# Tracing mutations in a minibinder against a Streptomyces RICIN domain-containing protein

The binder covers a patch of short strands and loops on a RICIN domain-containing protein from Streptomyces. This surface mixes acidic side chains with aromatic rings, aliphatic groups and exposed backbone.

Target sequence: MEHTPPLTRVLIKNNTNGTCVDIPGYSSGRPDTEVHHFTCNNTSGDNQLWNVEKRYNSAGPGGAPLYQIRNVMDSMCLDLPGNHGVGEATMVTEYPCNGTTGDNQLWWLDKQADGKYWIRNFASNNQCLDSYSNSETERQLLIWPCAPESQNNHEWIFTRS

Starting minibinder, 93 residues: GEEEQRKIVEELAKQLNPAEREAFEAIAEWVIPRFKDRKPFKVFLNKIIYRLKRKGGITEEELRRIYKSFLGGDEEDFQKFYSKVKDYIERAR

The predicted pose of the binder on its target:
Amino acid sequence: MEHTPPLTRVLIKNNTNGTCVDIPGYSSGRPDTEVHHFTCNNTSGDNQLWNVEKRYNSAGPGGAPLYQIRNVMDSMCLDLPGNHGVGEATMVTEYPCNGTTGDNQLWWLDKQADGKYWIRNFASNNQCLDSYSNSETERQLLIWPCAPESQNNHEWIFTRS
Amino acid sequence: GEEEQRKIVEELAKQLNPAEREAFEAIAEWVIPRFKDRKPFKVFLNKIIYRLKRKGGITEEELRRIYKSFLGGDEEDFQKFYSKVKDYIERAR
């Protein structure tokens, strides 16, 4: 079983497009708002810094640990709307980290052969955190079926700020 | 095609109450011919659903931003769209 070291104050960077998981300033402290991806910024604000916090040691597929992914700036977790798993193309949001919505806030890290990670939502049929852009100003994070092919938008790198 | 798009709309509409569904379907009917790809179409529809279900429903400003970000166009284009759907949206509030 491969050990994933504690990941604190990390950028969550998309391998394909180079952007980072981001909380826009206008969304800070507002539960149930959309999370975006944006040009990586490792200098200020903590809005792109995340703590990947283990919540369960072995409850995931194949005994994988399950994590909550908490924003350093506002202390909220990556989440999905509702209280149970959701379908593809649903937007990723942030919500207070707690046990009552834990199913939608639980992710597992599926390390690929090249060392990059698929960040998979446990309640939503293990779908991948995926970056999408319909314009320069609308940079969505959503869940989407994980594809084994290269050039997908759901390979992630954790880097220190 | 439009056949697959309509199946997507039908499936997503199941999570809406009757008034919300009518608004959603009016919006979908307008945008179906304007989307070419499944992924952006589903993303658009999910953004609409999320906001229709929220207390107070979707605002004109939210809808304007979503519409223009996915489909482009100027304010006149948006207003033509909005004129077709606004009564449904108001009833869903």

None of these binders has been made or assayed, so all structures and binding effects are predictions.

At the start, the binder's third helix supplies most of the interface. Its Arg38, Lys39, Lys42, Lys47 and Arg51 pair with target carboxylates, while its fourth helix meets target Asn134 and Glu138. Each candidate is built on, and compared with, the best design so far, called the baseline. All mutations are in the binder.

## 1. Lys39Met and Arg51Thr

With Lys39Met and Arg51Thr, predicted binding is reduced. In the baseline, binder Lys39 forms a salt bridge with target Asp130 and lies against target Tyr132 and Trp144, while binder Arg51 pairs with target Glu34. The candidate cannot be placed reliably on the target. Removing both positive charges is a plausible cause, though their effects cannot be separated.

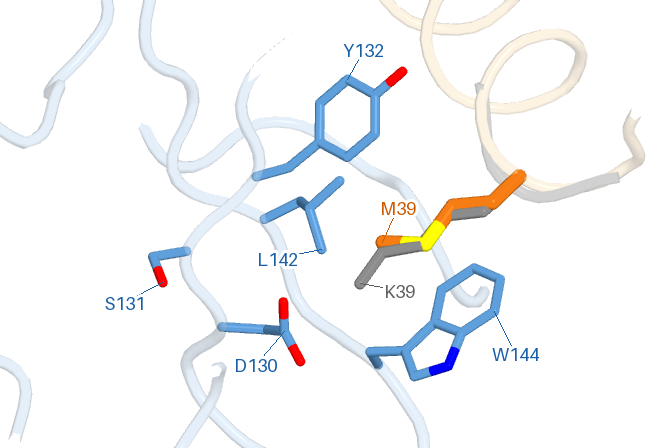
Lys39Met near target Asp130, Tyr132 and Trp144, with the old side chain gray, the new one orange and target residues blue. In every panel, a dashed line is a polar contact in that particular model; a bond that most other predictions lack is treated as absent in the text.

## 2. Arg38His and Ser69Glu

Arg38His with Ser69Glu leaves predicted binding essentially unchanged. Binder His38 gives up arginine's salt bridge to target Glu88. On the fourth helix, binder Glu69 keeps the backbone hydrogen bond to target Asn134 but loses serine's side-chain bond, and brings negative charge close to target Glu138. Both changes look unfavorable, so the contacts do not explain the tie. The baseline stays.

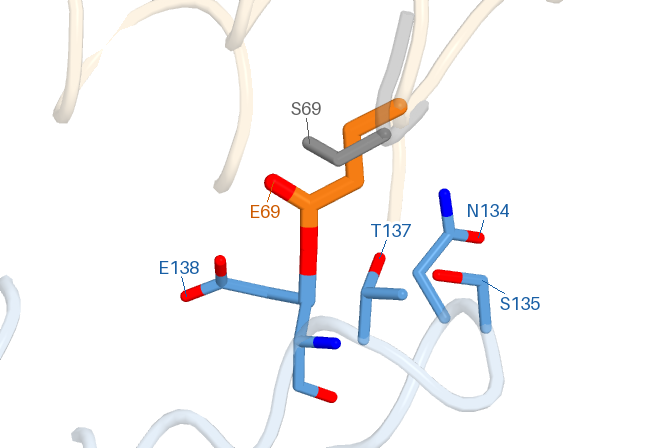
Ser69Glu beside target Asn134 and Glu138.

## 3. Asn46Gln

The Asn46Gln candidate ranks about level with the baseline. Binder Asn46 hydrogen bonds to the backbone of target Ala89. The longer glutamine rests against target Ala89 and Thr90 and bonds to Thr90 instead. This looks like an even trade, and it is not adopted.

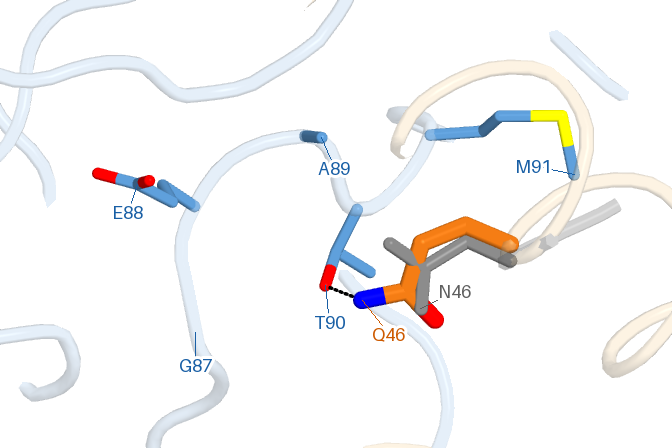
Asn46Gln next to target Ala89 and Thr90.

## 4. Val43Asn, Asn46Val and Phe70Tyr

Combining Val43Asn, Asn46Val and Phe70Tyr gives a poorer predicted binder. In the baseline, binder Val43 touches target Leu142, binder Asn46 bonds to the backbone of target Ala89, and binder Phe70 meets target Asn134. No dependable bound arrangement emerges for the candidate. Putting an amide at a hydrophobic contact and a hydrocarbon at a hydrogen-bonding site could both hurt, but no single mutation can be blamed.

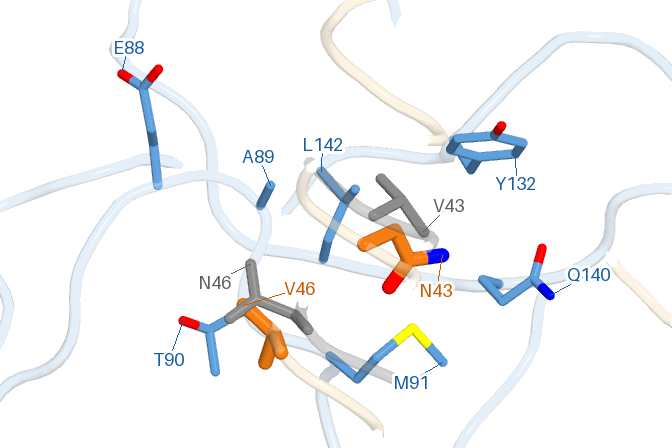
Asn46Val and Val43Asn with target Ala89, Met91 and Leu142.

## 5. Asn46Ser

Predicted affinity holds roughly steady with Asn46Ser. Like asparagine, binder Ser46 hydrogen bonds to the backbone of target Ala89, and it also sits against that residue. Polar side chains of several lengths apparently suit this loop. The starting design remains the baseline.

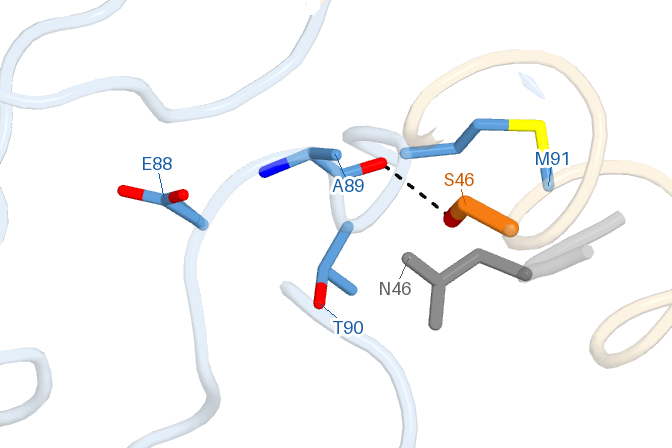
Asn46Ser alongside target Glu88, Ala89 and Thr90.

## 6. Lys42Leu

Lys42Leu is expected to enhance affinity. Binder Lys42, in the third helix, lies along target Glu88 and forms a salt bridge with it. Leucine loses the bridge but keeps the packing and adds contact with target Trp144. Nearby, binder Asn46 exchanges its hydrogen bond to target Ala89 for simple contact. Covering part of the indole ring probably repays more than an exposed ion pair does. This candidate becomes the baseline.

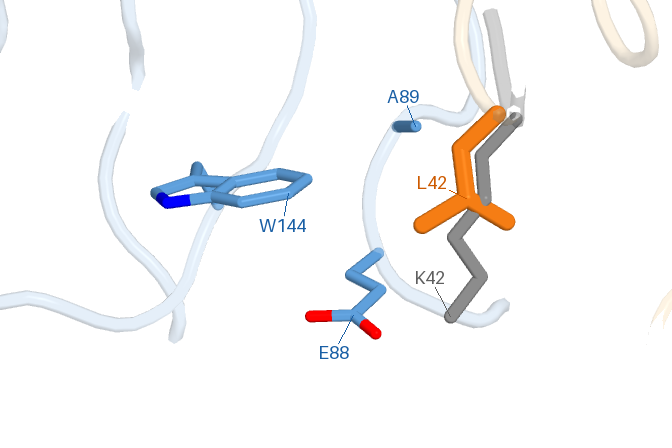
Lys42Leu with target Glu88, Ala89 and Trp144.

## 7. Tyr50Phe

With Tyr50Phe, predicted binding is improved. In the current baseline, binder Tyr50 hydrogen bonds to the backbone of target Asp32 and Glu34 and touches target Thr33, Met91 and Thr93. Phenylalanine cannot make those bonds, and it settles against target Glu34, Pro81, Met91 and Thr93. Without a hydroxyl to accommodate, the ring may fit this partly nonpolar patch more comfortably. Phe50 is carried forward alongside Leu42.

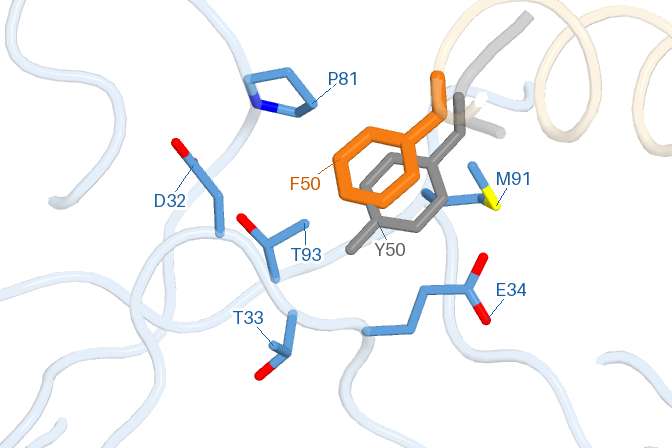
Tyr50Phe among target Asp32, Glu34, Pro81, Met91 and Thr93.

## 8. Lys39Leu and Phe50Met

Lys39Leu together with Phe50Met ranks far lower. Binder Leu39 still touches target Tyr132 and Trp144 but cannot pair with target Asp130. Binder Met50 retains target Glu34 and Met91 while losing Pro81 and Thr93. Binder Leu42 gains contact with target Ala89, and binder Val43 shifts from target Leu142 to Met91. The missing charge and the loss of a broad, rigid ring may both contribute.

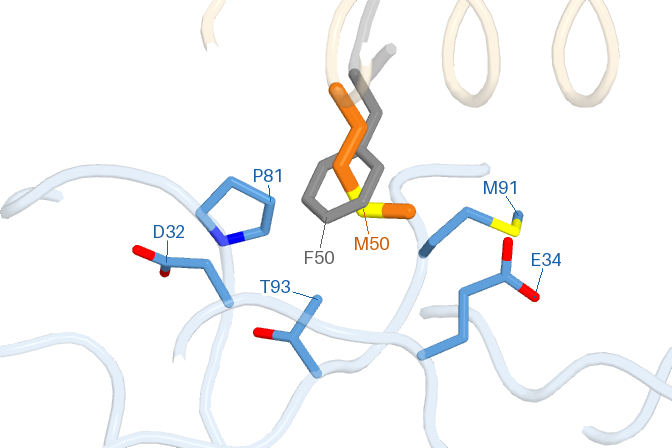
Phe50Met with target Glu34, Pro81, Met91 and Thr93.

## 9. Asn46Phe, Arg54Glu and Ser69Tyr

Predicted affinity decreases sharply with Asn46Phe, Arg54Glu and Ser69Tyr. Beforehand, binder Asn46 touches target Ala89, binder Ser69 bonds to target Asn134, and binder Arg54 has no lasting partner. The candidate's position on the target is too uncertain to assign new contacts. The rings might crowd the interface, or the glutamate might be repelled by the acidic surface.

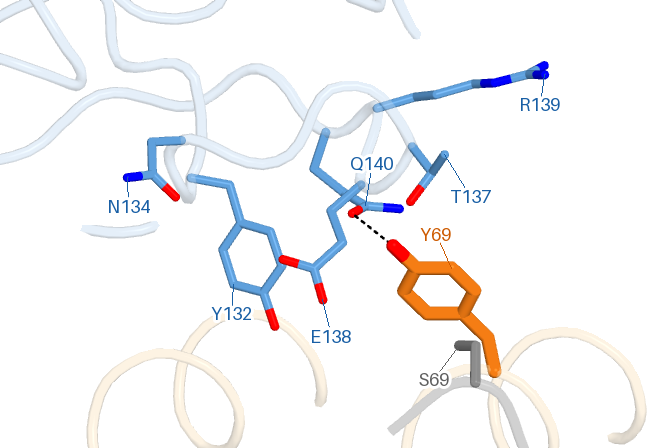
Ser69Tyr near target Tyr132, Asn134 and Glu138.

## 10. Leu42Lys and Val43Tyr

Leu42Lys plus Val43Tyr makes a much poorer predicted binder. Binder Lys42 recovers its bridge to target Glu88 but loses target Trp144. Binder Tyr43 extends beyond valine's partners, target Tyr132 and Leu142, to Ala89, Met91 and Gln140. Binder Lys39 also gains contacts, but binder Lys47 and Arg65 lose their bridges to target Glu138, and binder Ser69 loses its backbone bond to target Asn134.

The bulky tyrosine may push the binder away from that edge of the site. Its share is uncertain, since this candidate also undoes a favorable mutation.

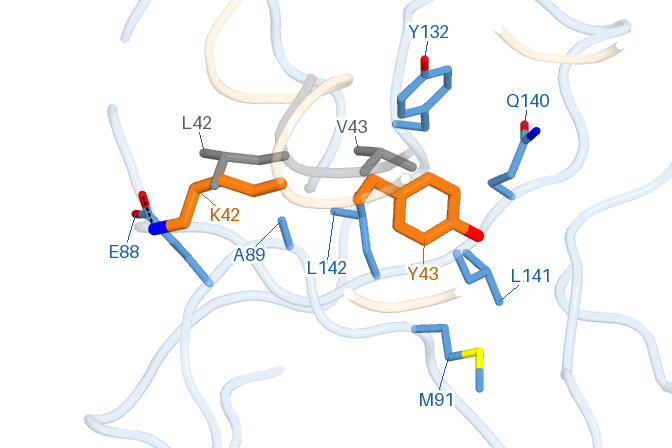
Val43Tyr and Leu42Lys with target Glu88, Met91, Tyr132, Gln140 and Leu142.

## 11. Pro40Leu, Leu42Ile and Ser69Arg

Pro40Leu, Leu42Ile and Ser69Arg are together expected to reduce affinity greatly. The baseline sets binder Pro40 against target Tyr132, binder Leu42 against target Glu88 and Trp144, and binder Ser69 against target Asn134 and Glu138. The candidate yields no trustworthy complex, leaving the cause unresolved. Arginine might seem a natural partner for target Glu138, but this combination cannot show whether it is.

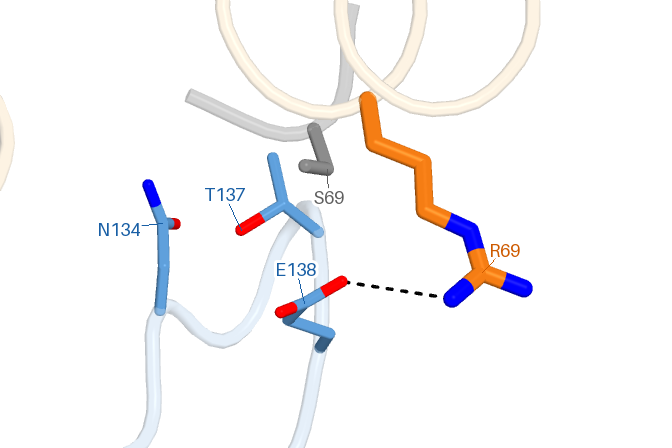
Ser69Arg close to target Asn134, Thr137 and Glu138.

## 12. Val43Ala

Val43Ala lowers predicted affinity. Binder Val43 fits against target Tyr132 and Leu142, whereas alanine only grazes target Ala89, Gln140 and Leu142. Binder Lys47 also loses contact with target Met91. A methyl group seems too small for the space. Read with the asparagine and tyrosine candidates, which carry other mutations too, this suggests a preference for a medium-sized hydrophobic residue.

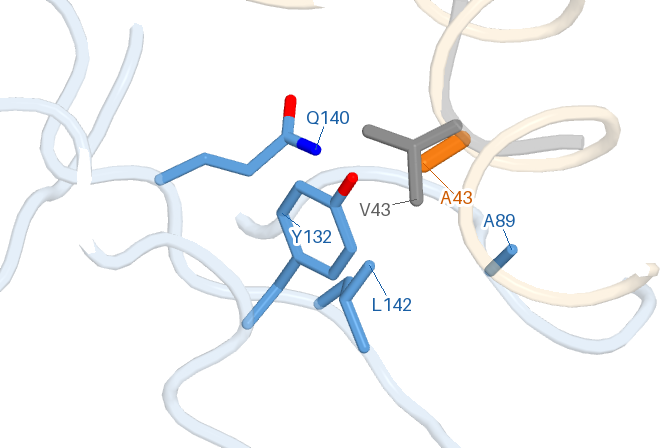
Val43Ala facing target Ala89, Tyr132, Gln140 and Leu142.

## 13. Lys39Pro

With Lys39Pro, predicted binding is severely reduced. Binder Pro39 keeps contact with target Trp144, but lysine's bridge to target Asp130 and its contact with Tyr132 disappear. Proline lacks both charge and reach, and directly before binder Pro40 it may also strain the beginning of the third helix.

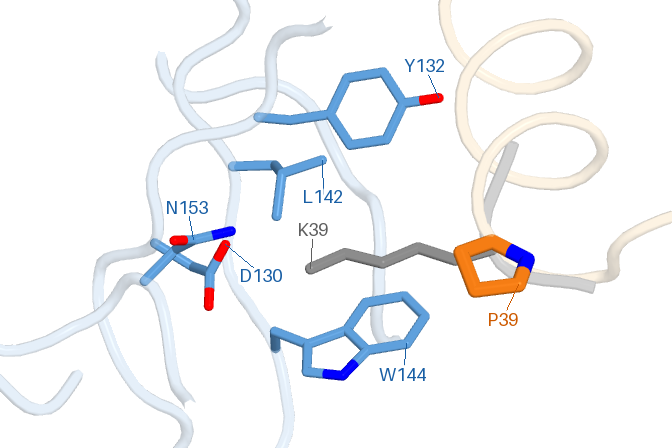
Lys39Pro with target Asp130, Tyr132 and Trp144.

## 14. Pro40Val

The Pro40Val candidate ranks lower than the baseline. Binder Pro40 rests against target Tyr132, which valine only brushes. Proline rings often sit well on aromatic faces, and proline also suits the first turn of a helix. Valine may sacrifice either advantage.

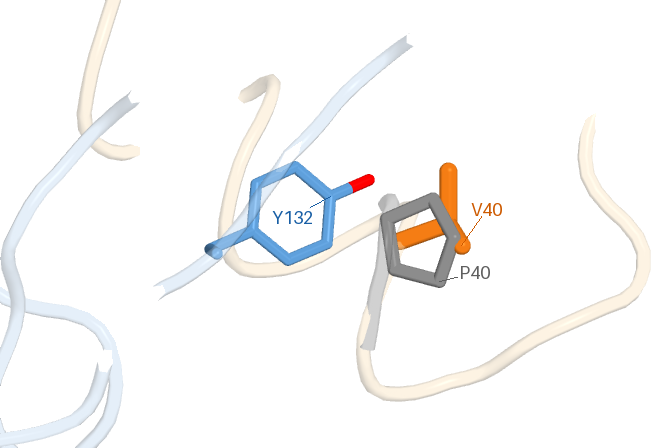
Pro40Val beside target Tyr132.

## 15. Lys39Ala

Lys39Ala gives a poorer predicted binder. Like proline, binder Ala39 touches target Trp144 but loses Asp130 and Tyr132. Since alanine is comfortable in helices, the decline points to the lost lysine interactions themselves. Proline's larger penalty with the same remaining partner is consistent with an added backbone cost. The baseline still carries only Lys42Leu and Tyr50Phe.

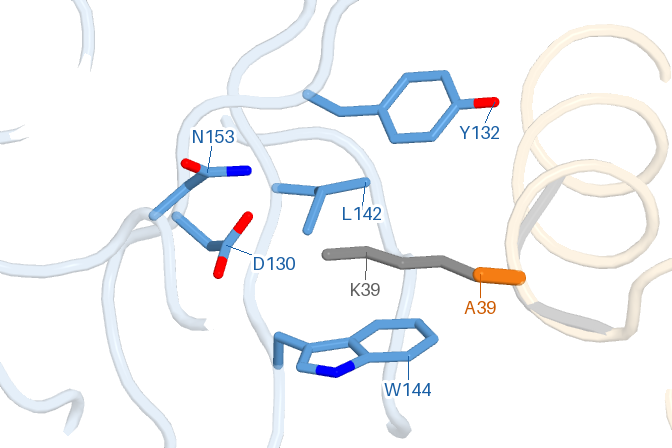
Lys39Ala with target Asp130, Tyr132 and Trp144.

## 16. Lys39Arg and Asn46Gln

Predicted affinity increases with Lys39Arg and Asn46Gln. Binder Arg39 preserves the bridge to target Asp130 and the contacts with Tyr132 and Trp144, and adds a hydrogen bond to the backbone of target Ser131. Where asparagine only touches target Ala89, binder Gln46 also lies against Thr90 and bonds to both Thr90 and the backbone of Glu88.

Arginine's flat, charged end suits a site combining a carboxylate with aromatic rings. Asn46Gln alone makes little difference in candidate 3, which hints that arginine contributes, but the baseline has since changed and the credit stays with the pair. Both mutations are kept.

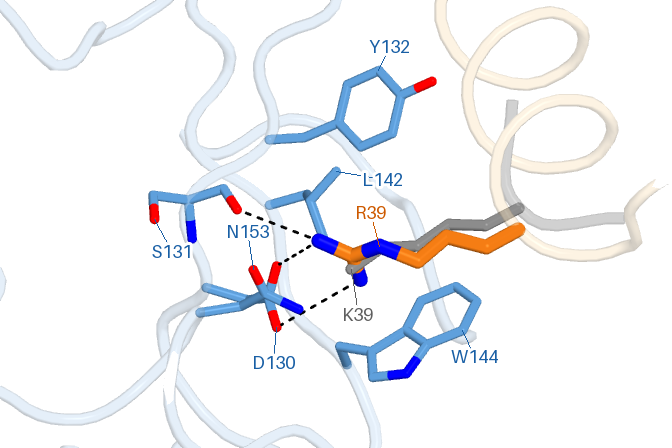
Lys39Arg among target Asp130, Ser131, Tyr132 and Trp144.

## 17. Ala19Lys, Arg54Tyr and Arg65Asn

Ala19Lys, Arg54Tyr and Arg65Asn together yield a better predicted binder. Binder position 19, in the second helix, makes no persistent target contact before or after. Binder Tyr54 lies against target Pro81 and Gly82, where arginine has no regular partner. Binder Asn65 gives up arginine's bridge to target Glu138, while binder Lys55 gains a hydrogen bond to the backbone of target Asp32.

An aromatic ring laid over a proline-glycine loop is a plausible source of the gain, although it is not tested alone. All three mutations enter the baseline.

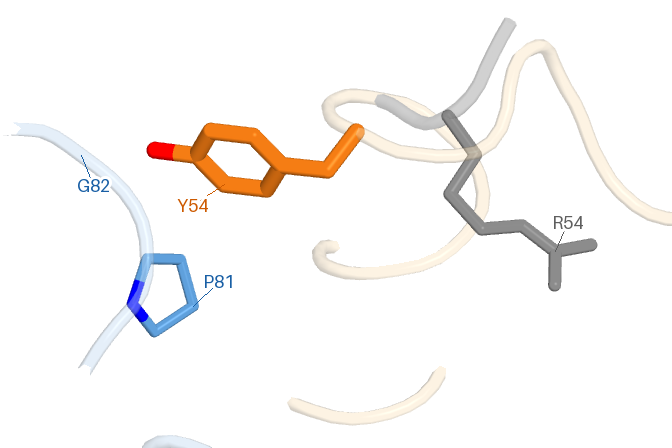
Arg54Tyr by target Pro81 and Gly82, with the previous binder superimposed on the new pose.

## The best design

Candidate 17 is the best overall, ranking far above the start with a confidently predicted interface. It carries Ala19Lys, Lys39Arg, Lys42Leu, Asn46Gln, Tyr50Phe, Arg54Tyr and Arg65Asn.

Final sequence: GEEEQRKIVEELAKQLNPKEREAFEAIAEWVIPRFKDRRPFLVFLQKIIFRLKYKGGITEEELRNIYKSFLGGDEEDFQKFYSKVKDYIERAR

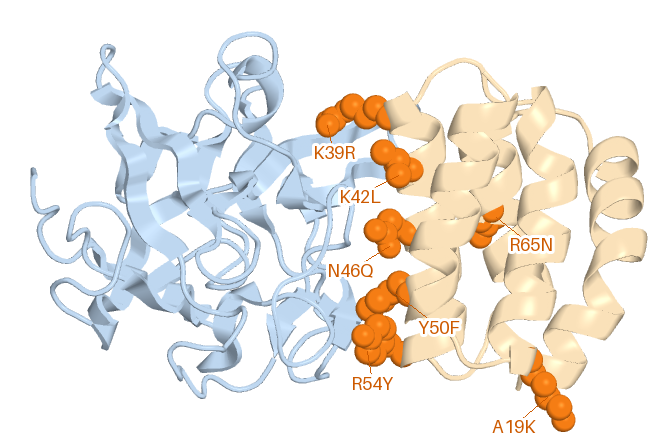
The whole final complex, with the target pale blue, the binder pale orange and side chains that differ from the start as orange spheres.

## What this target wants from a binder

The predictions favor a helix that combines well-placed positive charges with closely fitted nonpolar groups. Binder position 39 calls for a long basic side chain that reaches target Asp130 across Tyr132 and Trp144. The favored packing residues in the binder are Pro40 against target Tyr132, Leu42 against Trp144, Val43 against Tyr132 and Leu142, and Phe50 against Pro81, Met91 and Thr93. Binder Tyr54 extends this surface, with support only from a combined change.

Binder position 46 accepts polar side chains of different lengths beside target Ala89 and Thr90. Binder Lys47 and Arg51 pair with target Glu34 in the best design, though neither is tested alone. The salt bridges from binder positions 38, 42 and 65 appear less important, since each can be lost without a net decline.

The predictions argue against removing the charge at binder position 39, replacing Pro40 with valine or shrinking Val43. Bulky residues at binder positions 43, 46 and 69 also warrant caution, although they appear only alongside other mutations.